# Editing a minibinder against an MmcQ/YjbR family protein

The target is an MmcQ/YjbR family DNA-binding protein from Pseudomonadota.

Target sequence: MNLKRYNQYCRSKHASTYVNQWGGSDVWKIGGKVFALARVDKNDILGISFKTSEANFYFLREKDNYRPAPYLASRGMLWIQYYDSTLKHSLATDSDPIIDEELAYYLDESYRLVSLNLTKKLQRELGLI

Its site is mostly helical and faces the strands of an 88-residue minibinder.

Starting binder: MEERIAPMIFKAGGKEYRLKVRVRAKDISKAGLEEAKKELVEKFKELAKKEGAKKAVMEVRAELMGERFVFIAALRKGKVRSEVRRER

The predicted pose of the binder on its target:
């Protein structure tokens, strides 16, 4: 998944909002809460970060191209970053459809988990319940 | 009851094992999948104990009643966590 496809996918989520935040991160929110962020680092590597369940946090941190999200996980947050240190973002053309489907699942889960932490009033106002 | 032989990826002690495991499910309801997951988690715990591992993970991909599912488990700091999902 490249940065364009990441943003397209996050934009497709109901009631999502975009912010460019933290010095050039592409940040997506639901109800004012972050559910996804993406950043191209100094080495031209795309990192996509999202919230997880405890099970997925501990599983994904042992999976190739996934790691505890920098800064967020060190603060005790259950956040994972997808990255591919073998592929420069500026050279990426198409994503592997299997990997894109996998990332879409984790972005959906992050959206769901963050949405559940909103007040029920806000969830109703946004059409989530 | 449906029974399938499915591939398992098991990682422990810096090693990766590609195994076959039996997945049994009476149905693909939430309760049926949770029961199947419990059984796989018990197998996972046995494998982790055999390795003497304090840190381990598994992934099992199985087709049950024409639908695809992914079962995961992770052992870390004495706790086992697991999840099952439908694959799109």
């Amino acid at each position: 998944m490249n940065l364009k496809r990441y943003n397209q996918y996050c934009r497709s989520k109901h009631a999502s909002t975009y912010v460019n935040q933290w010095g050039g991160s592409d940040v997506w929110k639901i109800g004012g809460k972050v559910f996804a962020l993406a950043r191209v680092d100094k080495n031209d590597i795309l990192g996509i970060s999202f919230k997880t369940s405890e099970a997925n946090f501990y599983f994904l941190r042992e999976k190739d191209n996934y790691r505890p999200a920098p800064y967020l996980a060190s603060r005790g947050m259950l956040w994972i970053q997808y990255y591919d240190s073998t592929l420069k973002h500026s050279l990426a053309t198409d994503s592997d459809p299997i990997i894109d489907e996998e990332l879409a699942y984790y972005l959906d889960e992050s959206y769901r988990l963050v949405s559940l932490n909103l007040t029920k009033k806000l969830q109703r106002e946004l059409g989530l319940i | 009851m449906e029974e399938r032989i499915a591939p398992m990826i098991f990682k422990a002690g810096g090693k990766e094992y590609r195994l076959k495991v039996r997945v049994r499910a009476k149905d693909i309801s939430k309760a049926g999948l949770e029961e199947a997951k419990k059984e796989l988690v018990e197998k996972f715990k046995e494998l982790a104990k055999k390795e003497g591992a304090k840190k381990a993970v598994m992934e099992v991909r199985a087709e049950l009643m024409g639908e695809r599912f992914v079962f995961i488990a992770a052992l870390r700091k004495g706790k086992v966590r697991s999840e099952v999902r439908r694959e799109r």

Two target segments form the site. One runs from S53 to D64 and includes the aromatic Y58 and F59, while the other presents E102, Y105 and E109. All structures and binding outcomes here are computed rather than measured. Each candidate is made from, and compared with, the best design so far, called the template.

## Candidate 1: K11M+R88F

When K11M+R88F is applied, contact with the target is predicted to weaken greatly. Binder K11, on strand 1, hydrogen-bonds to the backbone of target E62, and the terminal R88 forms a salt bridge with target D108. Neither hydrophobic replacement can supply those bonds, which may explain why no reliable pose emerges.

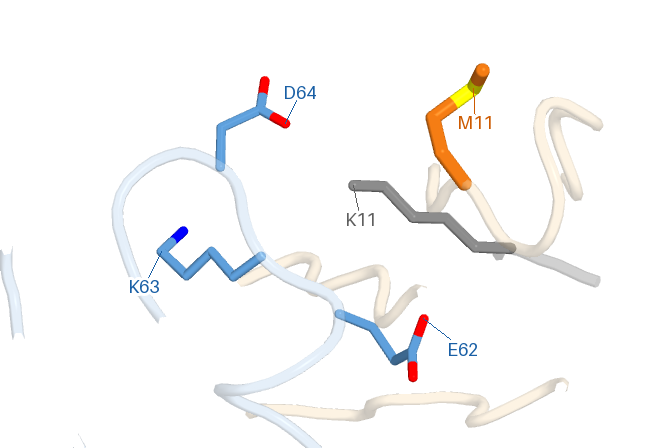
K11M is overlaid on the template pose near target E62, K63 and D64, with the old side chain gray, the new one orange and target residues blue. The close-ups each come from a single predicted structure, whose polar contacts are dashed; the description keeps to bonds found in a majority of the models.

## Candidate 2: R61G+I72L

Benchmarked against the template, R61G+I72L ranks far lower for predicted binding. Binder R61, on strand 3, pairs with target E102, while I72, on strand 4, rests against target A55, N56 and F59. Glycine removes the charge and leucine changes the branching, so either could account for the now uncertain pose.

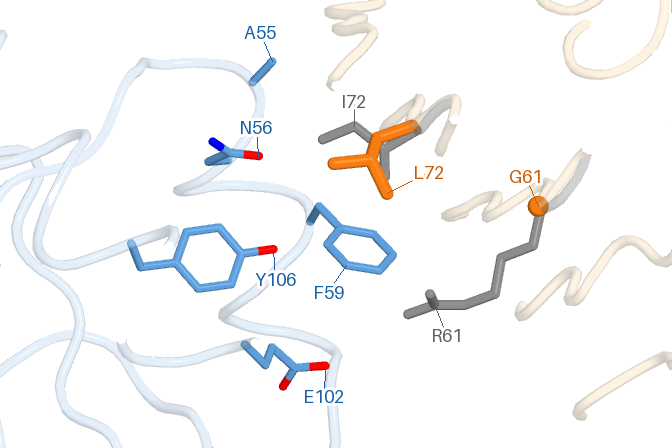
R61G+I72L is shown with target A55, N56, F59, E102 and Y106.

## Candidate 3: E59I

The modelled interaction between the target and the E59I variant suffers badly. Binder E59, on strand 3, lies against target F59. Isoleucine might seem a natural partner for that ring, yet the variant cannot be placed reliably. The contacts do not explain why.

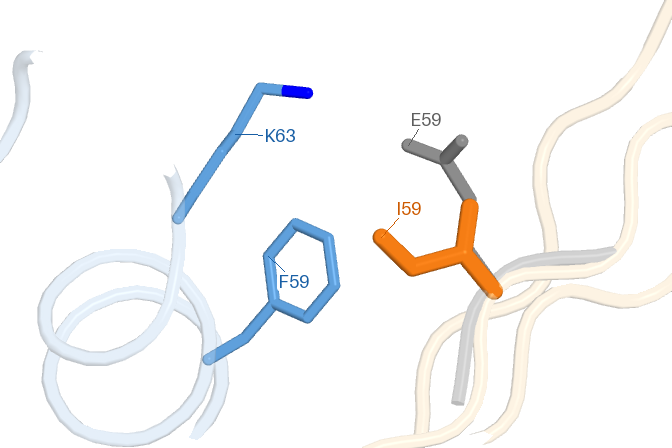
E59I is overlaid on the template pose beside target F59 and K63.

## Candidate 4: A74V+R81L

The A74V+R81L variant is predicted to be a much weaker binder than the template. Binder A74, on strand 4, touches target Y58. Binder R81, on strand 5, lies across target E54, A55 and Y58 and forms a salt bridge with E54. The variant has no dependable pose, perhaps because valine crowds the ring or leucine covers the patch poorly.

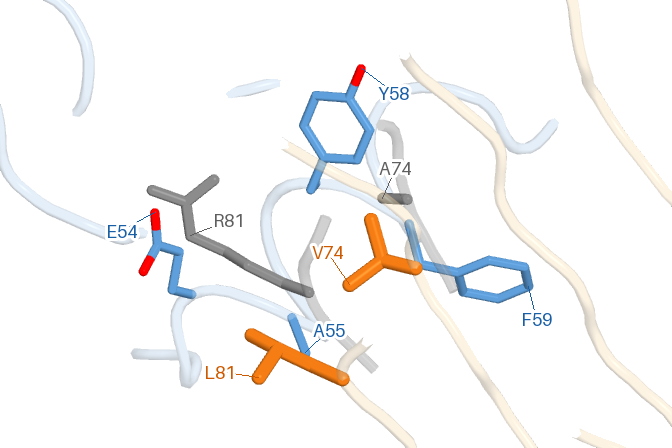
A74V+R81L is shown with target E54, A55, Y58 and F59.

## Candidate 5: E59M+E83T

Introduced into the binder, E59M+E83T severely compromises the expected affinity. Binder E83, on strand 5, hydrogen-bonds to target S53 and N56, and threonine may be too short to do so. The side chain against target F59 also changes and the pose is unresolved, so the cause stays open.

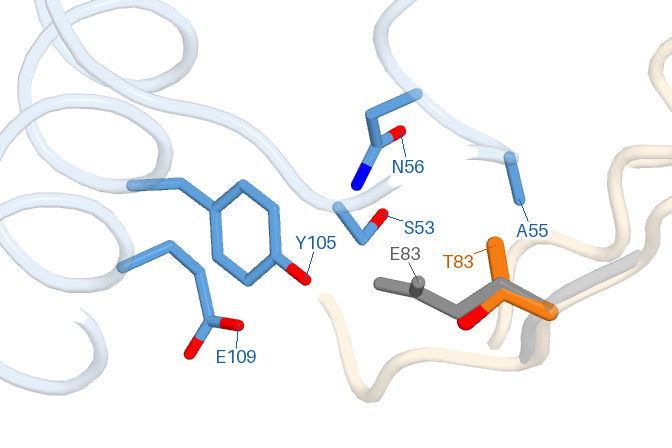
E83T is overlaid on the template pose near target S53, N56, Y105 and E109.

## Candidate 6: R76F

Judged against the template, the R76F variant's predicted hold on the target is firmer. Binder R76, on strand 4, leans on target Y58 but puts a positive charge near target R61. Phenylalanine keeps the Y58 contact with a neutral ring, probably relieving repulsion while offering aromatic packing. R76F is carried forward in the new template.

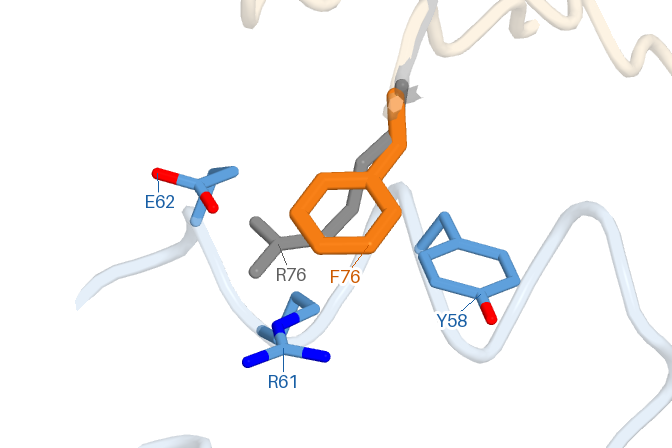
R76F is shown with target Y58, R61 and E62.

## Candidate 7: V57E+R81K

With V57E+R81K applied, contact with the target is expected to weaken sharply. Binder V57, on strand 3, sits against target F59 and E62, so glutamate there could be repelled by E62. Lysine at binder position 81 keeps the charge but lacks arginine's flat end for packing. No trustworthy pose is available to test either idea.

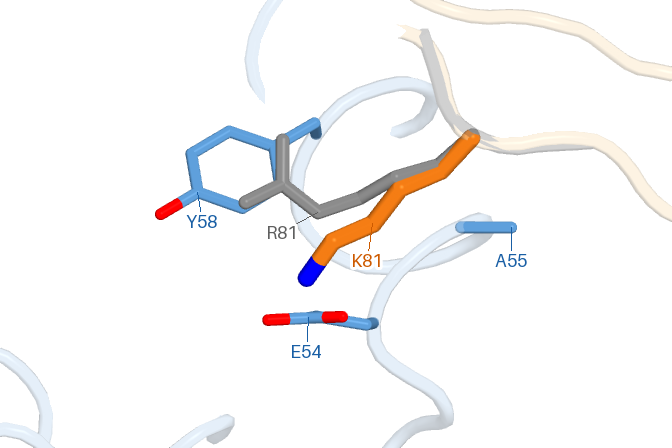
R81K is overlaid on the template pose beside target E54, A55 and Y58.

## Candidate 8: K79R+E83R

Set against the template, K79R+E83R ranks far lower for computed binding. Binder K79, on strand 5, pairs with target E54, and in this template E83 hydrogen-bonds to target Y105 as well as S53 and N56. Arginine at 83 might attract nearby target E109, but it cannot accept hydrogen bonds as glutamate does, a possible reason the pose becomes doubtful.

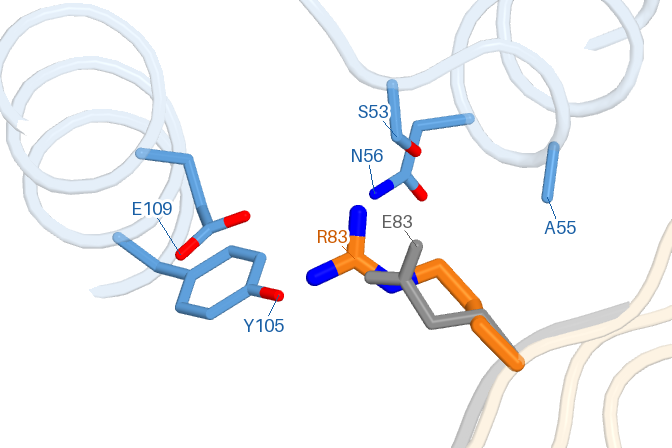
E83R is overlaid on the template pose near target S53, N56, Y105 and E109.

## Candidate 9: A74V+R85K

The predicted interaction with the target suffers heavily under A74V+R85K. Binder R85, on strand 5, rests on target Y105, and binder A74 on target Y58, but the variant finds no convincing placement. A second loss involving A74V hints at limited room, although neither candidate isolates that edit.

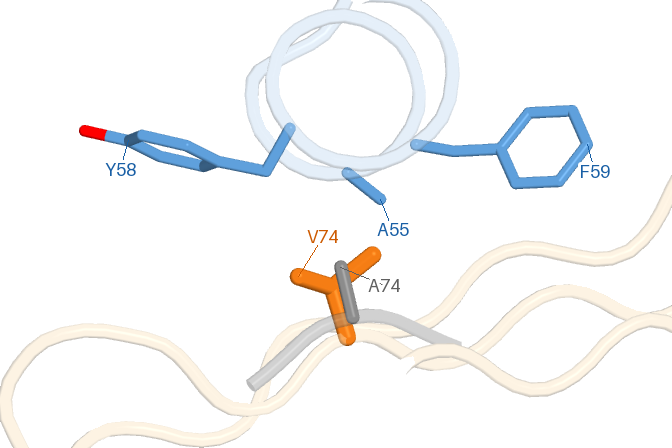
A74V is shown with target A55, Y58 and F59.

## Candidate 10: V57S+E59Q

The V57S+E59Q variant is modelled as a far weaker binder than the template. Both original side chains touch target F59. Serine offers less packing surface than valine, and glutamine removes a charge while roughly preserving shape. Either may be why the pose is poorly defined.

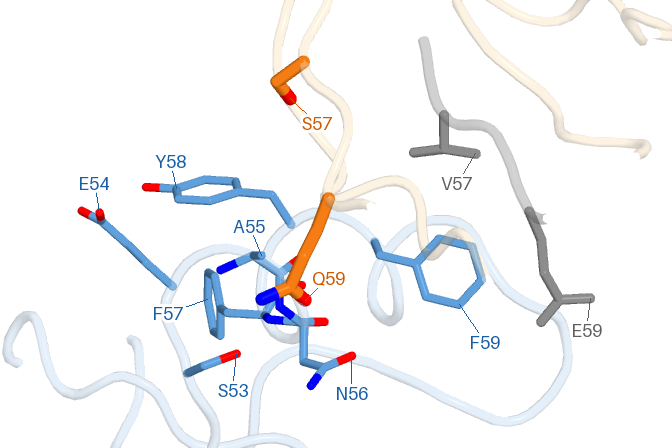
V57S+E59Q is overlaid on the template pose along target S53 to F59.

## Candidate 11: F76Y+E83T

Introducing F76Y+E83T leaves the computed affinity greatly reduced. Tyrosine adds a hydroxyl to the ring beside target Y58, while threonine replaces the glutamate that reaches target S53, N56 and Y105. No reliable pose results. E83T is a plausible cause, but here too it has a companion edit.

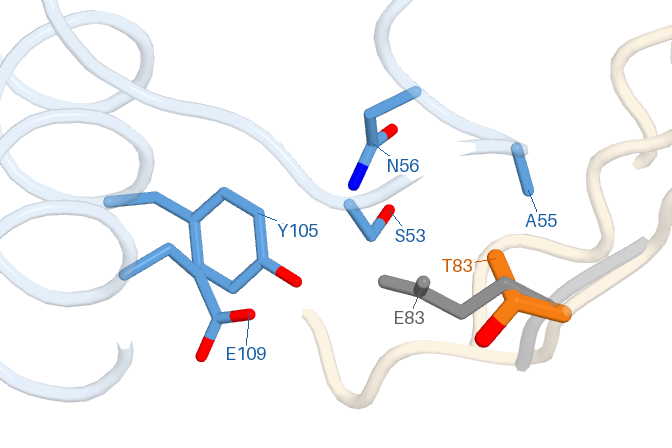
E83T is overlaid on the template pose among target S53, A55, N56, Y105 and E109.

## Candidate 12: I72T+E83D

Compared with the template, I72T+E83D has a much looser predicted hold. The binder shifts: T72 retains only target A55, and D83 meets target F59 instead of making the former hydrogen bonds. Binder K11 and V57 also lose target E62, and binder R81 leaves target Y58. The smaller side chains seem unable to maintain the original alignment.

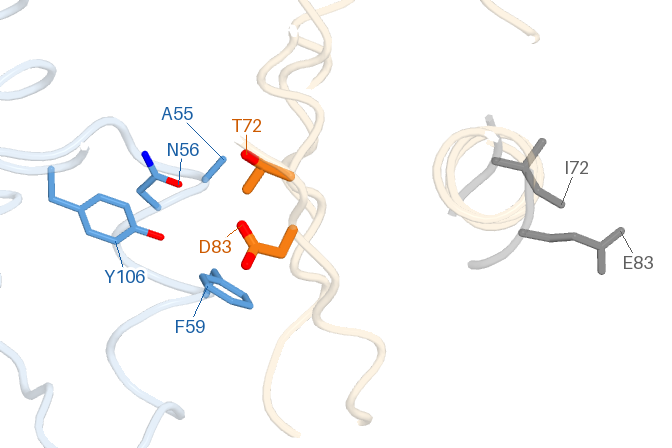
I72T+E83D is shown near target A55, N56, F59 and Y106, with the old binder overlaid on the new pose.

## Candidate 13: R85H

When R85H is applied, contact with the target is predicted to weaken drastically. Histidine is shorter than arginine and usually neutral, so it may not reproduce the packing on target Y105, whose ring suits a long, positively charged partner. The variant's placement is uncertain.

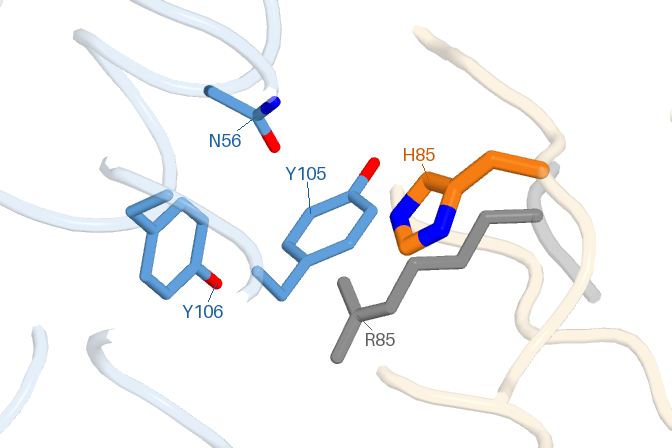
R85H is shown with target N56, Y105 and Y106.

## Candidate 14: R85G

Benchmarked against the template, R85G ranks far lower for modelled binding. Glycine only grazes target Y105, and binder E83 loses its hydrogen bond to the same residue. A new contact between binder F76 and target R61 does not compensate. Together with R85H, this suggests that arginine's reach to Y105 supports this end of the interface.

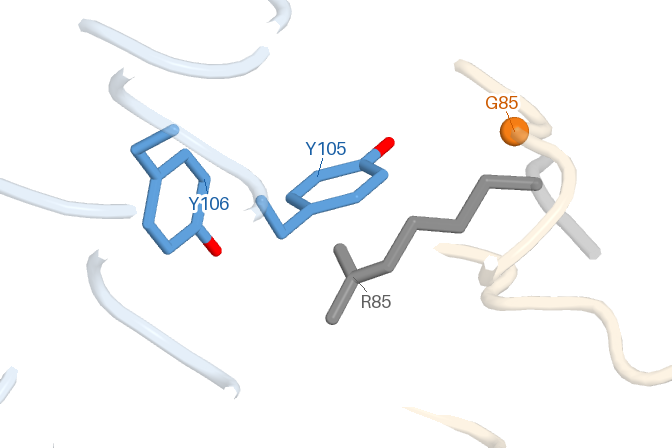
R85G is shown with target Y105 and Y106.

## Candidate 15: A73N+A74S

The computed interaction between the target and A73N+A74S suffers severely. On binder strand 4, A73 scarcely reaches target F59, while A74 meets target Y58. Added polarity near these rings, or asparagine's low preference for strands, could explain the lack of a clear pose.

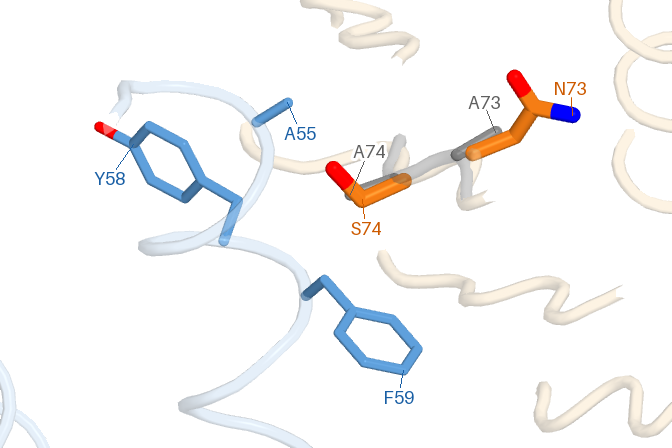
A73N+A74S is overlaid on the template pose near target A55, Y58 and F59.

## Candidate 16: K55E+S82H

The K55E+S82H variant is expected to bind much more weakly than the template. In the template, loop residue K55 only brushes target E62, as S82 on strand 5 does target A55. Such slight contacts explain little, and the variant's pose is unreliable, although the new glutamate might repel E62.

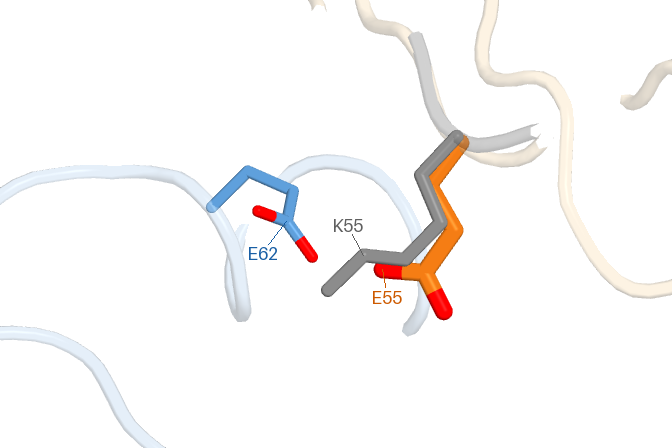
K55E is overlaid on the template pose beside target E62.

## Candidate 17: V57T+R81Y

Judged against the template, the V57T+R81Y variant's predicted hold is firmer. Threonine shares valine's branched shape and keeps its contacts with target F59 and E62. Tyrosine gives up the salt bridge but still covers target E54, A55 and Y58, suggesting that a broad, flat side chain can serve without a charge. Binder F76 also gains contact with target R61. Both edits are carried forward, and neither can be credited alone.

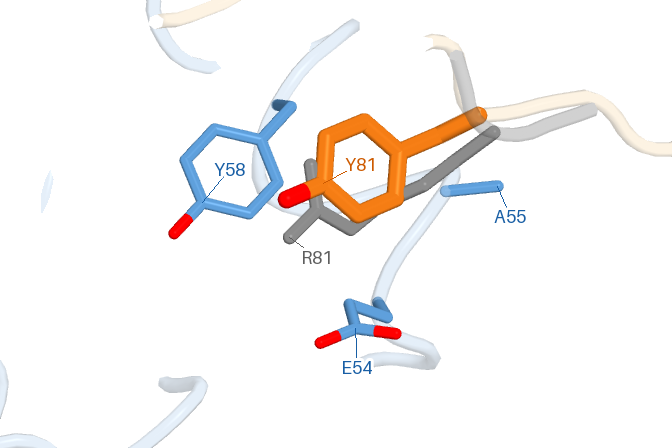
R81Y is shown with target E54, A55 and Y58.

## The resulting design: V57T+R76F+R81Y

Candidate 17 is the best design overall. Its interface is modelled with confidence, and its predicted binding is far better than that of the starting binder.

Final binder: MEERIAPMIFKAGGKEYRLKVRVRAKDISKAGLEEAKKELVEKFKELAKKEGAKKATMEVRAELMGERFVFIAALFKGKVYSEVRRER

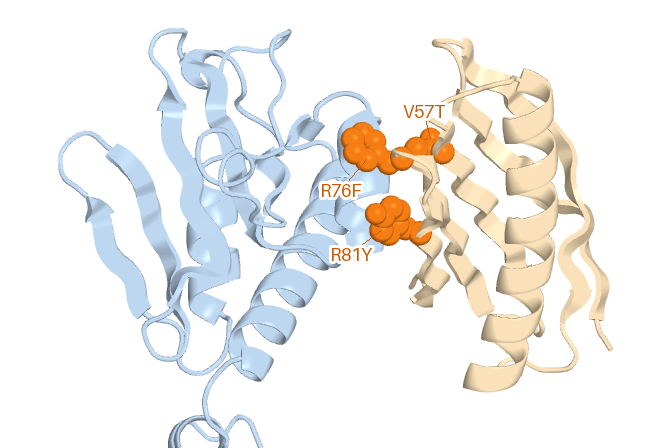
The whole complex is shown with the target pale blue, the binder pale orange and the V57T+R76F+R81Y side chains as orange spheres.

## What this target wants from a binder

The predictions favor a sheet that covers target Y58, F59 and Y105. Around Y58, they favor neutral aromatic rings at binder positions 76 and 81, with a small alanine at 74. Over target F59, they favor a compact, branched threonine or valine at binder position 57, glutamate at 59 and isoleucine at 72. Binder K55 adds a salt bridge to target E62.

Near target Y105, long polar side chains fare best: binder R85 lies on the ring, and binder E83 hydrogen-bonds to target S53, N56 and Y105 despite the nearby negative charge of target E109.

The clearest things to avoid are arginine at binder position 76, beside target R61, histidine or glycine at 85, and isoleucine at 59. Paired edits argue more tentatively against shortening binder E83 or reversing its charge, enlarging binder A74, and placing acidic side chains beside target E62.